User: A phenylalanine on a helix of DNA polymerase mu, from Theria, lies at the center of the site this nanobody covers. Residues are numbered sequentially along each chain, not by an antibody scheme.

The target sequence is GTPPSTRFPGVAIYLVEPRMGRSRRAFLTGLARSKGFRVLDACSSEATHVVMEETSAEEAVSWQERRMAAAPPGCTPPALLDISWLTESLGAGQPVPVECRHRLE

The starting nanobody is QVQLQESGGGLVQAGGSLRLSCAGSGRIVGFDIMAWFRQAPGKEREFVSSITRSNGKTVYRDSVKGRFTIARDNAANAVYLQMNSLKPEDTAVYYCAALEVRTSEYYWGQGTQVTVSS

Predicted complex (target, then binder):
Amino acid sequence: GTPPSTRFPGVAIYLVEPRMGRSRRAFLTGLARSKGFRVLDACSSEATHVVMEETSAEEAVSWQERRMAAAPPGCTPPALLDISWLTESLGAGQPVPVECRHRLE
Amino acid sequence: QVQLQESGGGLVQAGGSLRLSCAGSGRIVGFDIMAWFRQAPGKEREFVSSITRSNGKTVYRDSVKGRFTIARDNAANAVYLQMNSLKPEDTAVYYCAALEVRTSEYYWGQGTQVTVSS
């Protein structure tokens, strides 16, 4: 058969593993891909939605600063989002609009 | 705390059928998403099927489409995976899983072994 296609142009999700854990990341990745989301295996400049769990605003900003220091000039930074954005999107079967409550920064 | 428990696994010949059940200590049919995953020896746990409570939509991994059916039975407080036309490649531990969207809480079951002999 053909490889699975993604359904949502402009959405590339990266799940930050350390707080999320391997088992939970595998669950969320598997479920998201089954619904047509593009989930990146590694952090890259393609990421548009970076999802973190149990992460403070300060921790999220620090993570982003380290990542952007290594990124090509002119890259648009991804949205830094709480896990709730992903779980709401999974429940809806499509990406939900990013709201203030989802943002870590 | 919700605990999920799978049953219905076993040894079956290729071409045979099994029906897995997932039950829980709480009202599992109320979770926003119920899913089945599986893990073969030496491999990562992989998605098999899911059902969404709000609209009844089902999703299947390509390799099981047309052979497996996920169903929710609210009266029995159970979720099932009907597995037909089984192949040796379907041999794995099958896990029931649940997601509650509002809290982002998720749960795995203990797993049930399915072994398909040629």

What surrounds that residue?

Expert: The target's Phe27 meets binder Phe37, Ala97, Leu99, Tyr106 and Trp108. Nearby on the target are nonpolar Leu31 and Leu90 and polar Arg24, Lys35 and Thr87. All the complexes are models, and every binding outcome is a prediction drawn from them. Each mutant is compared with the incumbent, the best design so far.

User: Binder Leu99, in CDR3, packs against target Phe27, Thr87 and Leu90. Would you expect Leu99 to Tyr to loosen the hold?

Expert: Yes, the predicted hold loosens greatly. No reliable pose emerges, probably because a large, hydroxyl-tipped ring overfills the space that leucine fits.

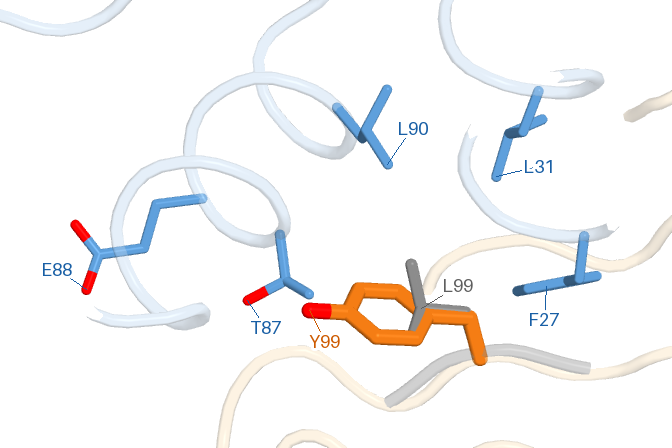
Leu99 to Tyr near target Phe27, Thr87 and Leu90, with the old side chain gray, the new one orange and target residues blue. Here and below, any dashes link polar atoms that lie close in one sampled model; the text follows the consensus of the predictions, so the two can differ.

User: Binder Glu105, in CDR3, has no lasting target contact. Give me a call on Glu105 to Pro: keep, cut or indifferent?

Expert: Cut; predicted binding worsens sharply, and the pose is uncertain. Proline restricts the backbone and may distort the loop carrying its contacting neighbors, Ser104 and Tyr106.

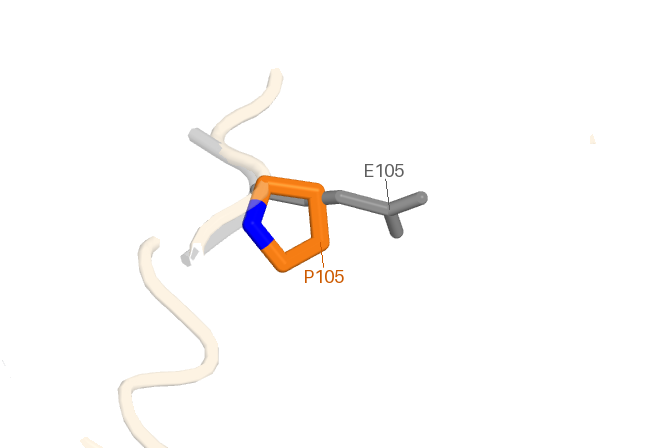
Glu105 to Pro, with no target residue close enough to draw.

User: Binder Thr52, in CDR2, hydrogen-bonds to target Lys35, and Ser104 to target Thr87 and, through its backbone, Arg24. After Thr52 to Val, Ser104 to Lys and Glu105 to Asp, does binding go down?

Expert: Yes, it goes down in the prediction. Lys104 gains a salt bridge with target Asp82 but loses the Thr87 hydrogen bond, Val52 only grazes Lys35, and Asp105 stays unengaged. Binder Glu44 also loses its salt bridge with target Arg22. The new charge pair may not repay these losses.

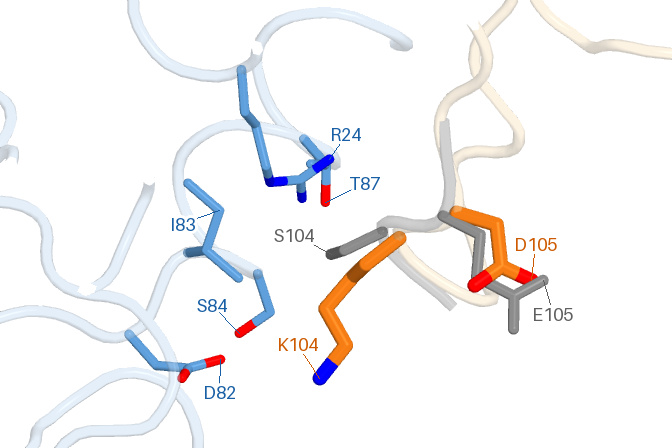
Ser104 to Lys and Glu105 to Asp near target Arg24, Asp82 and Thr87.

User: Binder Ile28, Val29 and Phe31, in CDR1, make no regular contact. Tell me plainly whether Ile28 to Leu, Val29 to Ser and Phe31 to Leu help or harm.

Expert: They help predicted binding, and this mutant becomes the incumbent. The new residues also stay off the target, while binder Tyr106 gains a hydrogen bond to target Ser23 and the Glu44 salt bridge disappears. The contacts do not clearly explain the gain; a change in loop shape is possible.

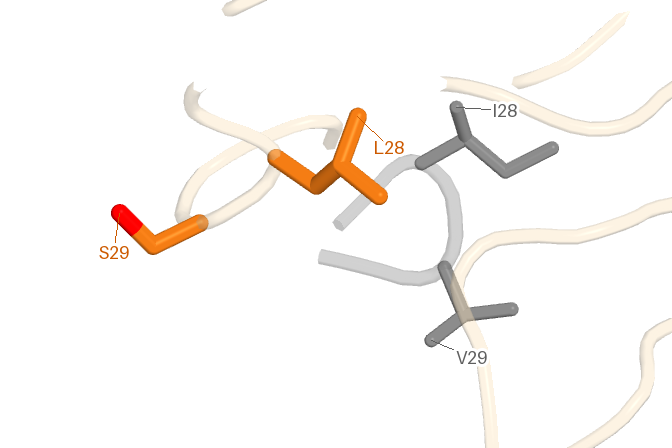
Ile28 to Leu and Val29 to Ser, with no target residue within drawing range.

User: Binder Ile33, in CDR1, rests on target Leu31 and Leu90, while Tyr106 lies against Arg24 and Phe27. What affinity change is expected for Ile33 to Leu, Ser104 to Asp and Tyr106 to Leu?

Expert: A large predicted decrease, with no dependable pose. Leu106 cannot make tyrosine's side-chain hydrogen bonds and Asp104 brings a charge beside target Thr87, but the cause cannot be singled out.

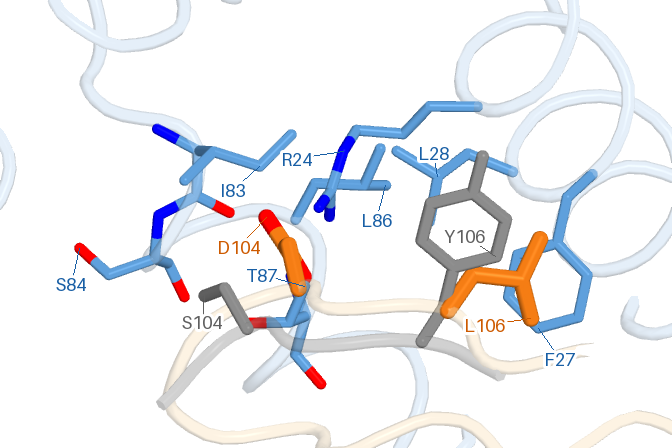
Ser104 to Asp and Tyr106 to Leu near target Arg24, Phe27 and Thr87.

User: In CDR2, binder Ser54 is free and Val59 touches target Ser34; in CDR3, Ala98 brushes Phe27. Would Ser54 to Gly, Val59 to Ile and Ala98 to Ser loosen the hold?

Expert: Yes, considerably, in the model. Ile59 reaches target Lys35 as well as Ser34, Gly54 and Ser98 leave contacts as they were, and Tyr106 loses its bond to Ser23. Such modest changes hardly account for the drop.

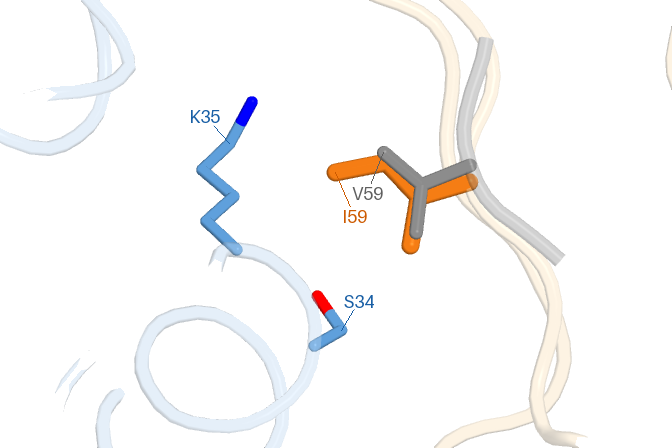
Val59 to Ile beside target Ser34 and Lys35.

User: Binder Ala97 sits against target Phe27, Thr52 bonds to Lys35, and Tyr106 to Ser23 and Arg24. Keep or cut Thr52 to Tyr, Ala97 to Leu and Tyr106 to Ser?

Expert: Cut; computed binding is far weaker, and the placement is unresolved. Leucine may crowd Phe27 on one side while serine uncovers it on another.

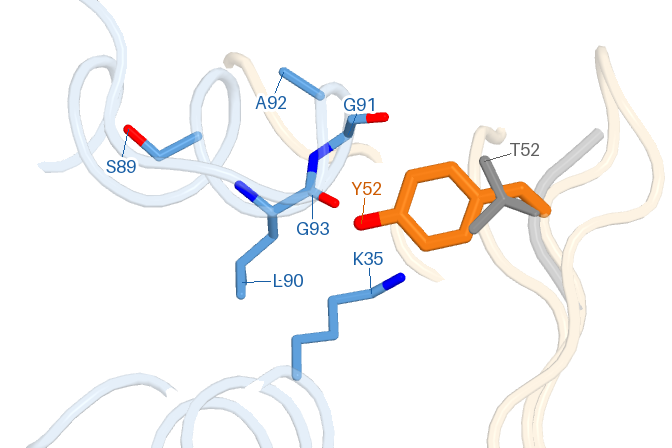
Thr52 to Tyr near target Lys35, Leu90 and Gly91.

User: Binder Thr52, Ser104 and Tyr106 all make hydrogen bonds to the target. Does binding fall after Thr52 to Arg, Ser104 to Asp and Tyr106 to Phe?

Expert: Yes, it is predicted to fall steeply, with no trustworthy pose. Arg52 would put a positive charge near target Lys35, a plausible problem, though the other substitutions may contribute.

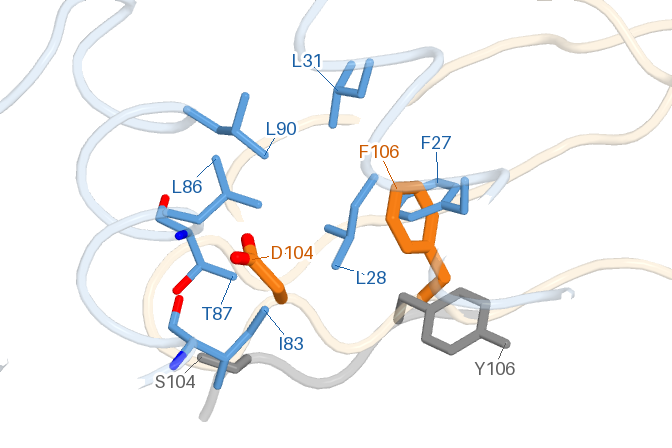
Ser104 to Asp and Tyr106 to Phe near target Phe27, Ile83 and Thr87.

User: Binder Leu99 and Tyr106 flank target Phe27, and Ser104 meets Thr87. Do Leu99 to Phe, Ser104 to Gly and Tyr106 to Pro help or harm?

Expert: They harm predicted binding badly, leaving the pose in doubt. A ring at 99 may again be too bulky, and glycine and proline could reshape CDR3.

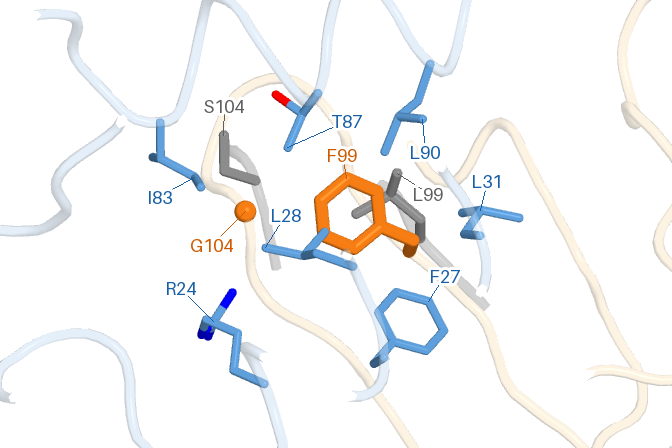
Leu99 to Phe and Ser104 to Gly near target Phe27, Thr87 and Leu90.

User: Binder Ile33 covers target Leu31 and Leu90. What is the expected affinity change for Ile33 to Lys?

Expert: A large decrease is expected, and no convincing pose forms. Lysine probably pays heavily for bringing a charge onto a nonpolar patch, with target Lys35 nearby.

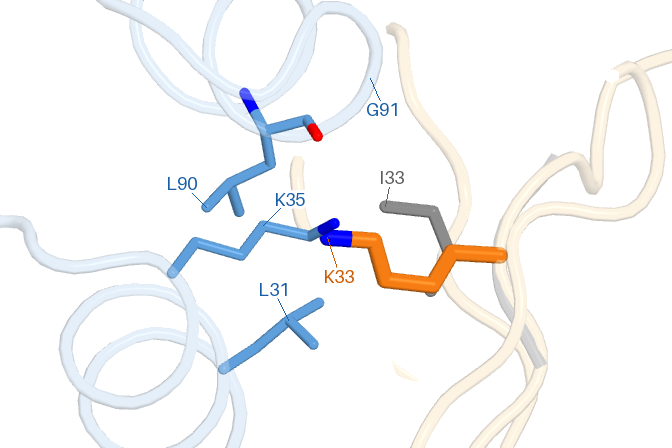
Ile33 to Lys near target Leu31, Lys35 and Leu90.

User: Binder Tyr106 packs against target Arg24 and Phe27 and hydrogen-bonds to Ser23 and the Arg24 backbone. Would Tyr106 to Met loosen the hold?

Expert: No, the predicted hold tightens, making this the incumbent, with the CDR1 substitutions retained. Met106 keeps the packing and also reaches target Leu28. Tyrosine's hydrogen bonds go, as do those from binder Ser104 to Arg24 and Trp108 to Ser23. A flexible, nonpolar chain apparently fits this recess well enough to outweigh them.

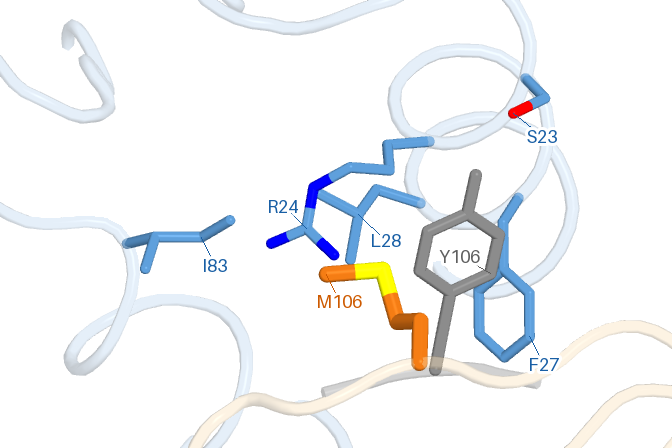
Tyr106 to Met among target Arg24, Phe27 and Leu28.

User: In CDR3, binder Val101 touches target Thr87 and Glu88, Ser104 bonds to Thr87, and Tyr107 has no stable contact. Your call on Val101 to Ser, Ser104 to Asn and Tyr107 to Met?

Expert: Cut; modeled binding deteriorates greatly, without a credible pose. Shrinking 101 while enlarging 104 may spoil the fit around Thr87.

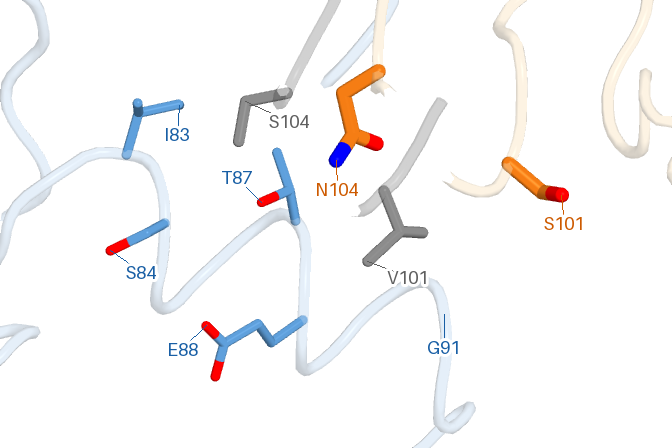
Val101 to Ser and Ser104 to Asn near target Thr87 and Glu88.

User: Binder Ile33 and Leu99 share target Leu90, and Val59 touches Ser34. Does binding go down after Ile33 to Pro, Val59 to Leu and Leu99 to Ile?

Expert: Yes, far down in the prediction, and the pose is unsettled. All remain nonpolar, which suggests that side-chain shape or backbone geometry matters too.

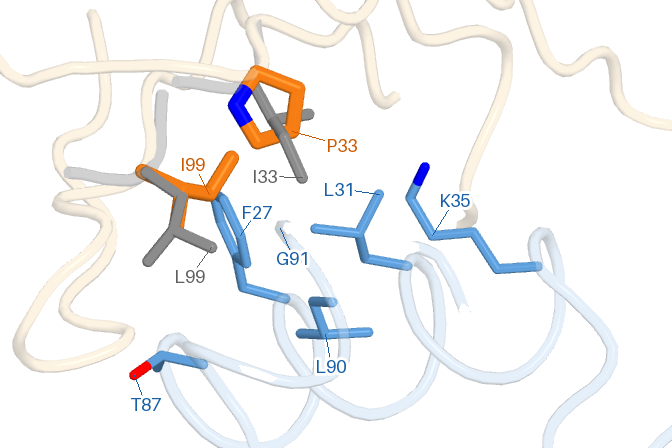
Ile33 to Pro and Leu99 to Ile near target Phe27, Leu31 and Leu90.

User: Binder Ser50, in CDR2, skims target Leu31, Ile33 packs against it, and Ser104 meets Thr87. Do Ile33 to Ala, Ser50 to Thr and Ser104 to Asp help or harm?

Expert: They do severe predicted harm. The binder shifts: Ala33 meets target Phe27, Thr50 meets Gly30, and Asp104 pairs with Arg24 but nears negatively charged Glu53. Binder Phe47 leaves target Gly30, Leu31 and Ser34. Losing isoleucine's bulk may let the interface slide.

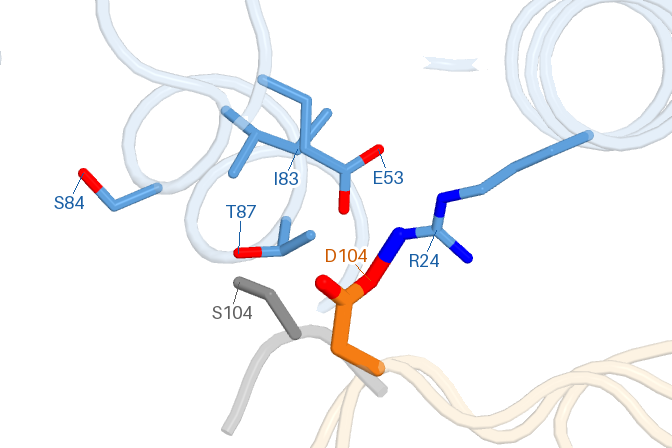
Ser104 to Asp near target Arg24, Glu53 and Thr87.

User: Binder Val101 and Ser104 contact target Thr87, and Met106 lies against Phe27. What affinity change is expected for Val101 to Tyr, Ser104 to Ala and Met106 to Arg?

Expert: A large computed decrease. The binder adopts another pose, with Tyr101 and Ala104 around target Arg67 and Arg106 bonded to the Ala70 backbone. Arginine probably suits the original recess poorly, given Arg24 at its edge.

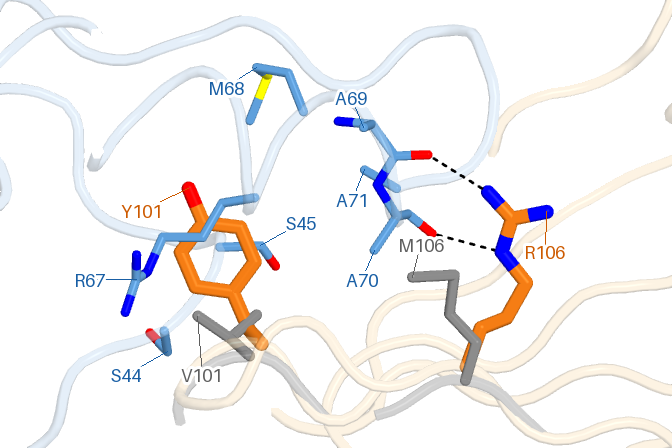
Val101 to Tyr and Met106 to Arg near target Ser44, Arg67 and Ala70.

User: Binder Ser50 is just within reach of target Leu31, Leu99 packs against Phe27 and Leu90, and Ser104 bonds to Thr87. Would Ser50 to Met, Leu99 to Glu and Ser104 to Ala loosen the hold?

Expert: Yes, the predicted hold is much looser, with no firm pose. Burying glutamate among nonpolar residues is a likely cost, though it is not isolated here.

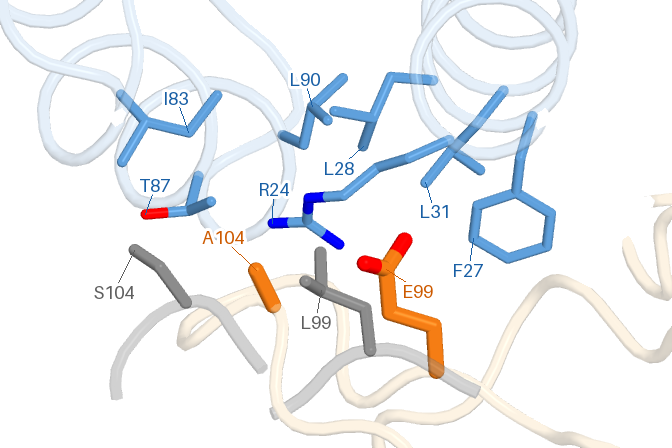
Leu99 to Glu and Ser104 to Ala near target Phe27, Thr87 and Leu90.

User: Binder Met106 reaches target Leu28, Ser50 grazes Leu31, and Tyr107 is unengaged. Keep or cut Ser50 to His, Met106 to Asn and Tyr107 to Asn?

Expert: Cut; predicted binding is much worse. His50 hydrogen-bonds to target Ser34 and Asn106 to Arg24, while Asn107 stays free. However, position 106 no longer reaches Leu28, and binder Ile33, Leu99 and Val101 lose Leu90, Thr87 and Glu88, respectively. The added bonds seem a poor exchange for that packing.

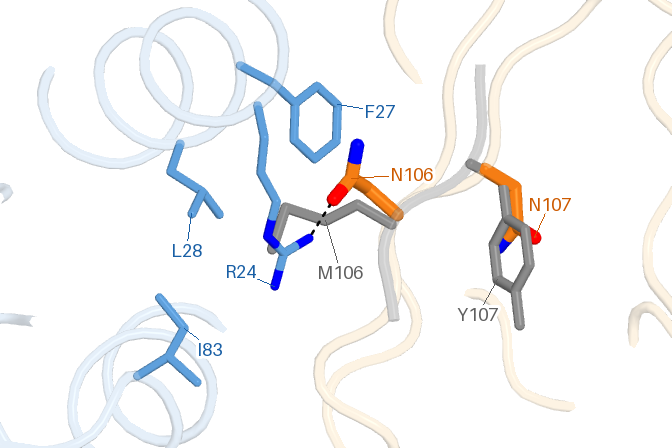
Met106 to Asn and Tyr107 to Asn near target Arg24, Phe27 and Leu28.

User: Binder Ala98 lightly touches target Phe27, Val101 meets Thr87 and Glu88, and Tyr107 makes no steady contact. Does binding fall after Ala98 to Leu, Val101 to Thr and Tyr107 to His?

Expert: Yes, markedly, in the prediction. Thr101 makes a backbone hydrogen bond to Thr87 but loses Glu88, and neither Leu98 nor His107 engages the target. The Glu44 salt bridge and Ser104's backbone bond to Arg24 return. These contacts leave the drop largely unexplained; CDR3 may be less well supported.

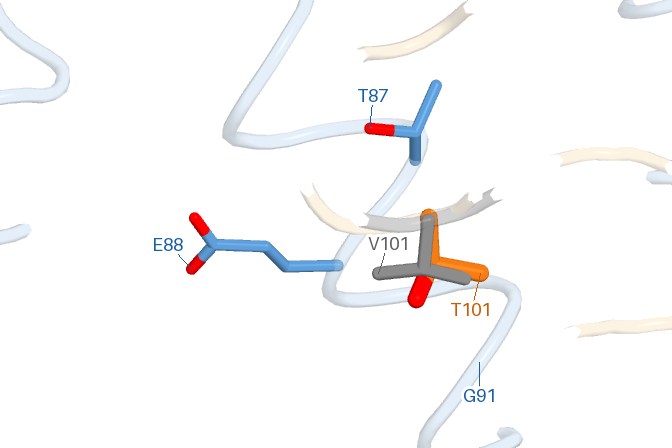
Val101 to Thr beside target Thr87, Glu88 and Gly91.

User: Which design is best overall?

Expert: The one carrying Ile28 to Leu, Val29 to Ser, Phe31 to Leu and Tyr106 to Met. It is predicted to bind far better than the start, with a confidently modeled interface.

Its sequence is QVQLQESGGGLVQAGGSLRLSCAGSGRLSGLDIMAWFRQAPGKEREFVSSITRSNGKTVYRDSVKGRFTIARDNAANAVYLQMNSLKPEDTAVYYCAALEVRTSEMYWGQGTQVTVSS

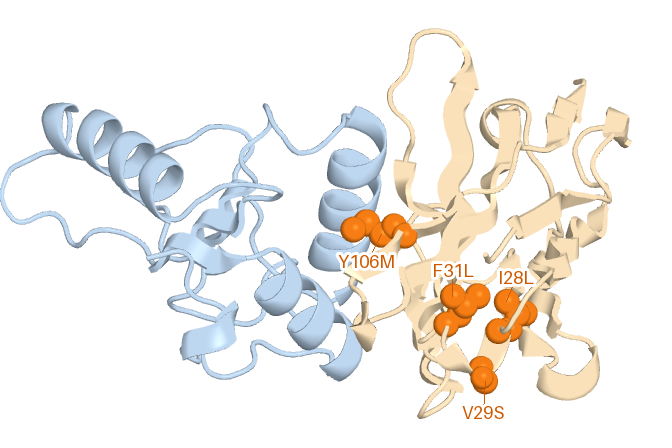
The final complex, with the target pale blue, the binder pale orange and the substituted side chains as orange spheres.

User: What does this target want from a binder?

Expert: The predictions favor closely fitted nonpolar packing around target Phe27, Leu28, Leu31 and Leu90. Single substitutions give the clearest evidence: in the binder, leucine beats tyrosine at 99, isoleucine beats lysine at 33, and methionine beats tyrosine at 106.

Binder Phe37, Ala97 and Trp108 complete the surround of Phe27, and Phe47 covers target Leu31 and Ser34. At the rim, the favored design keeps small side chains: Thr52 for target Lys35, and Val101 and Ser104 for Thr87. Those preferences are less certain, since these positions only change in combination.

The predictions argue against charge or extra bulk on the central patch, proline in CDR3, and trading nonpolar packing for additional hydrogen bonds or salt bridges.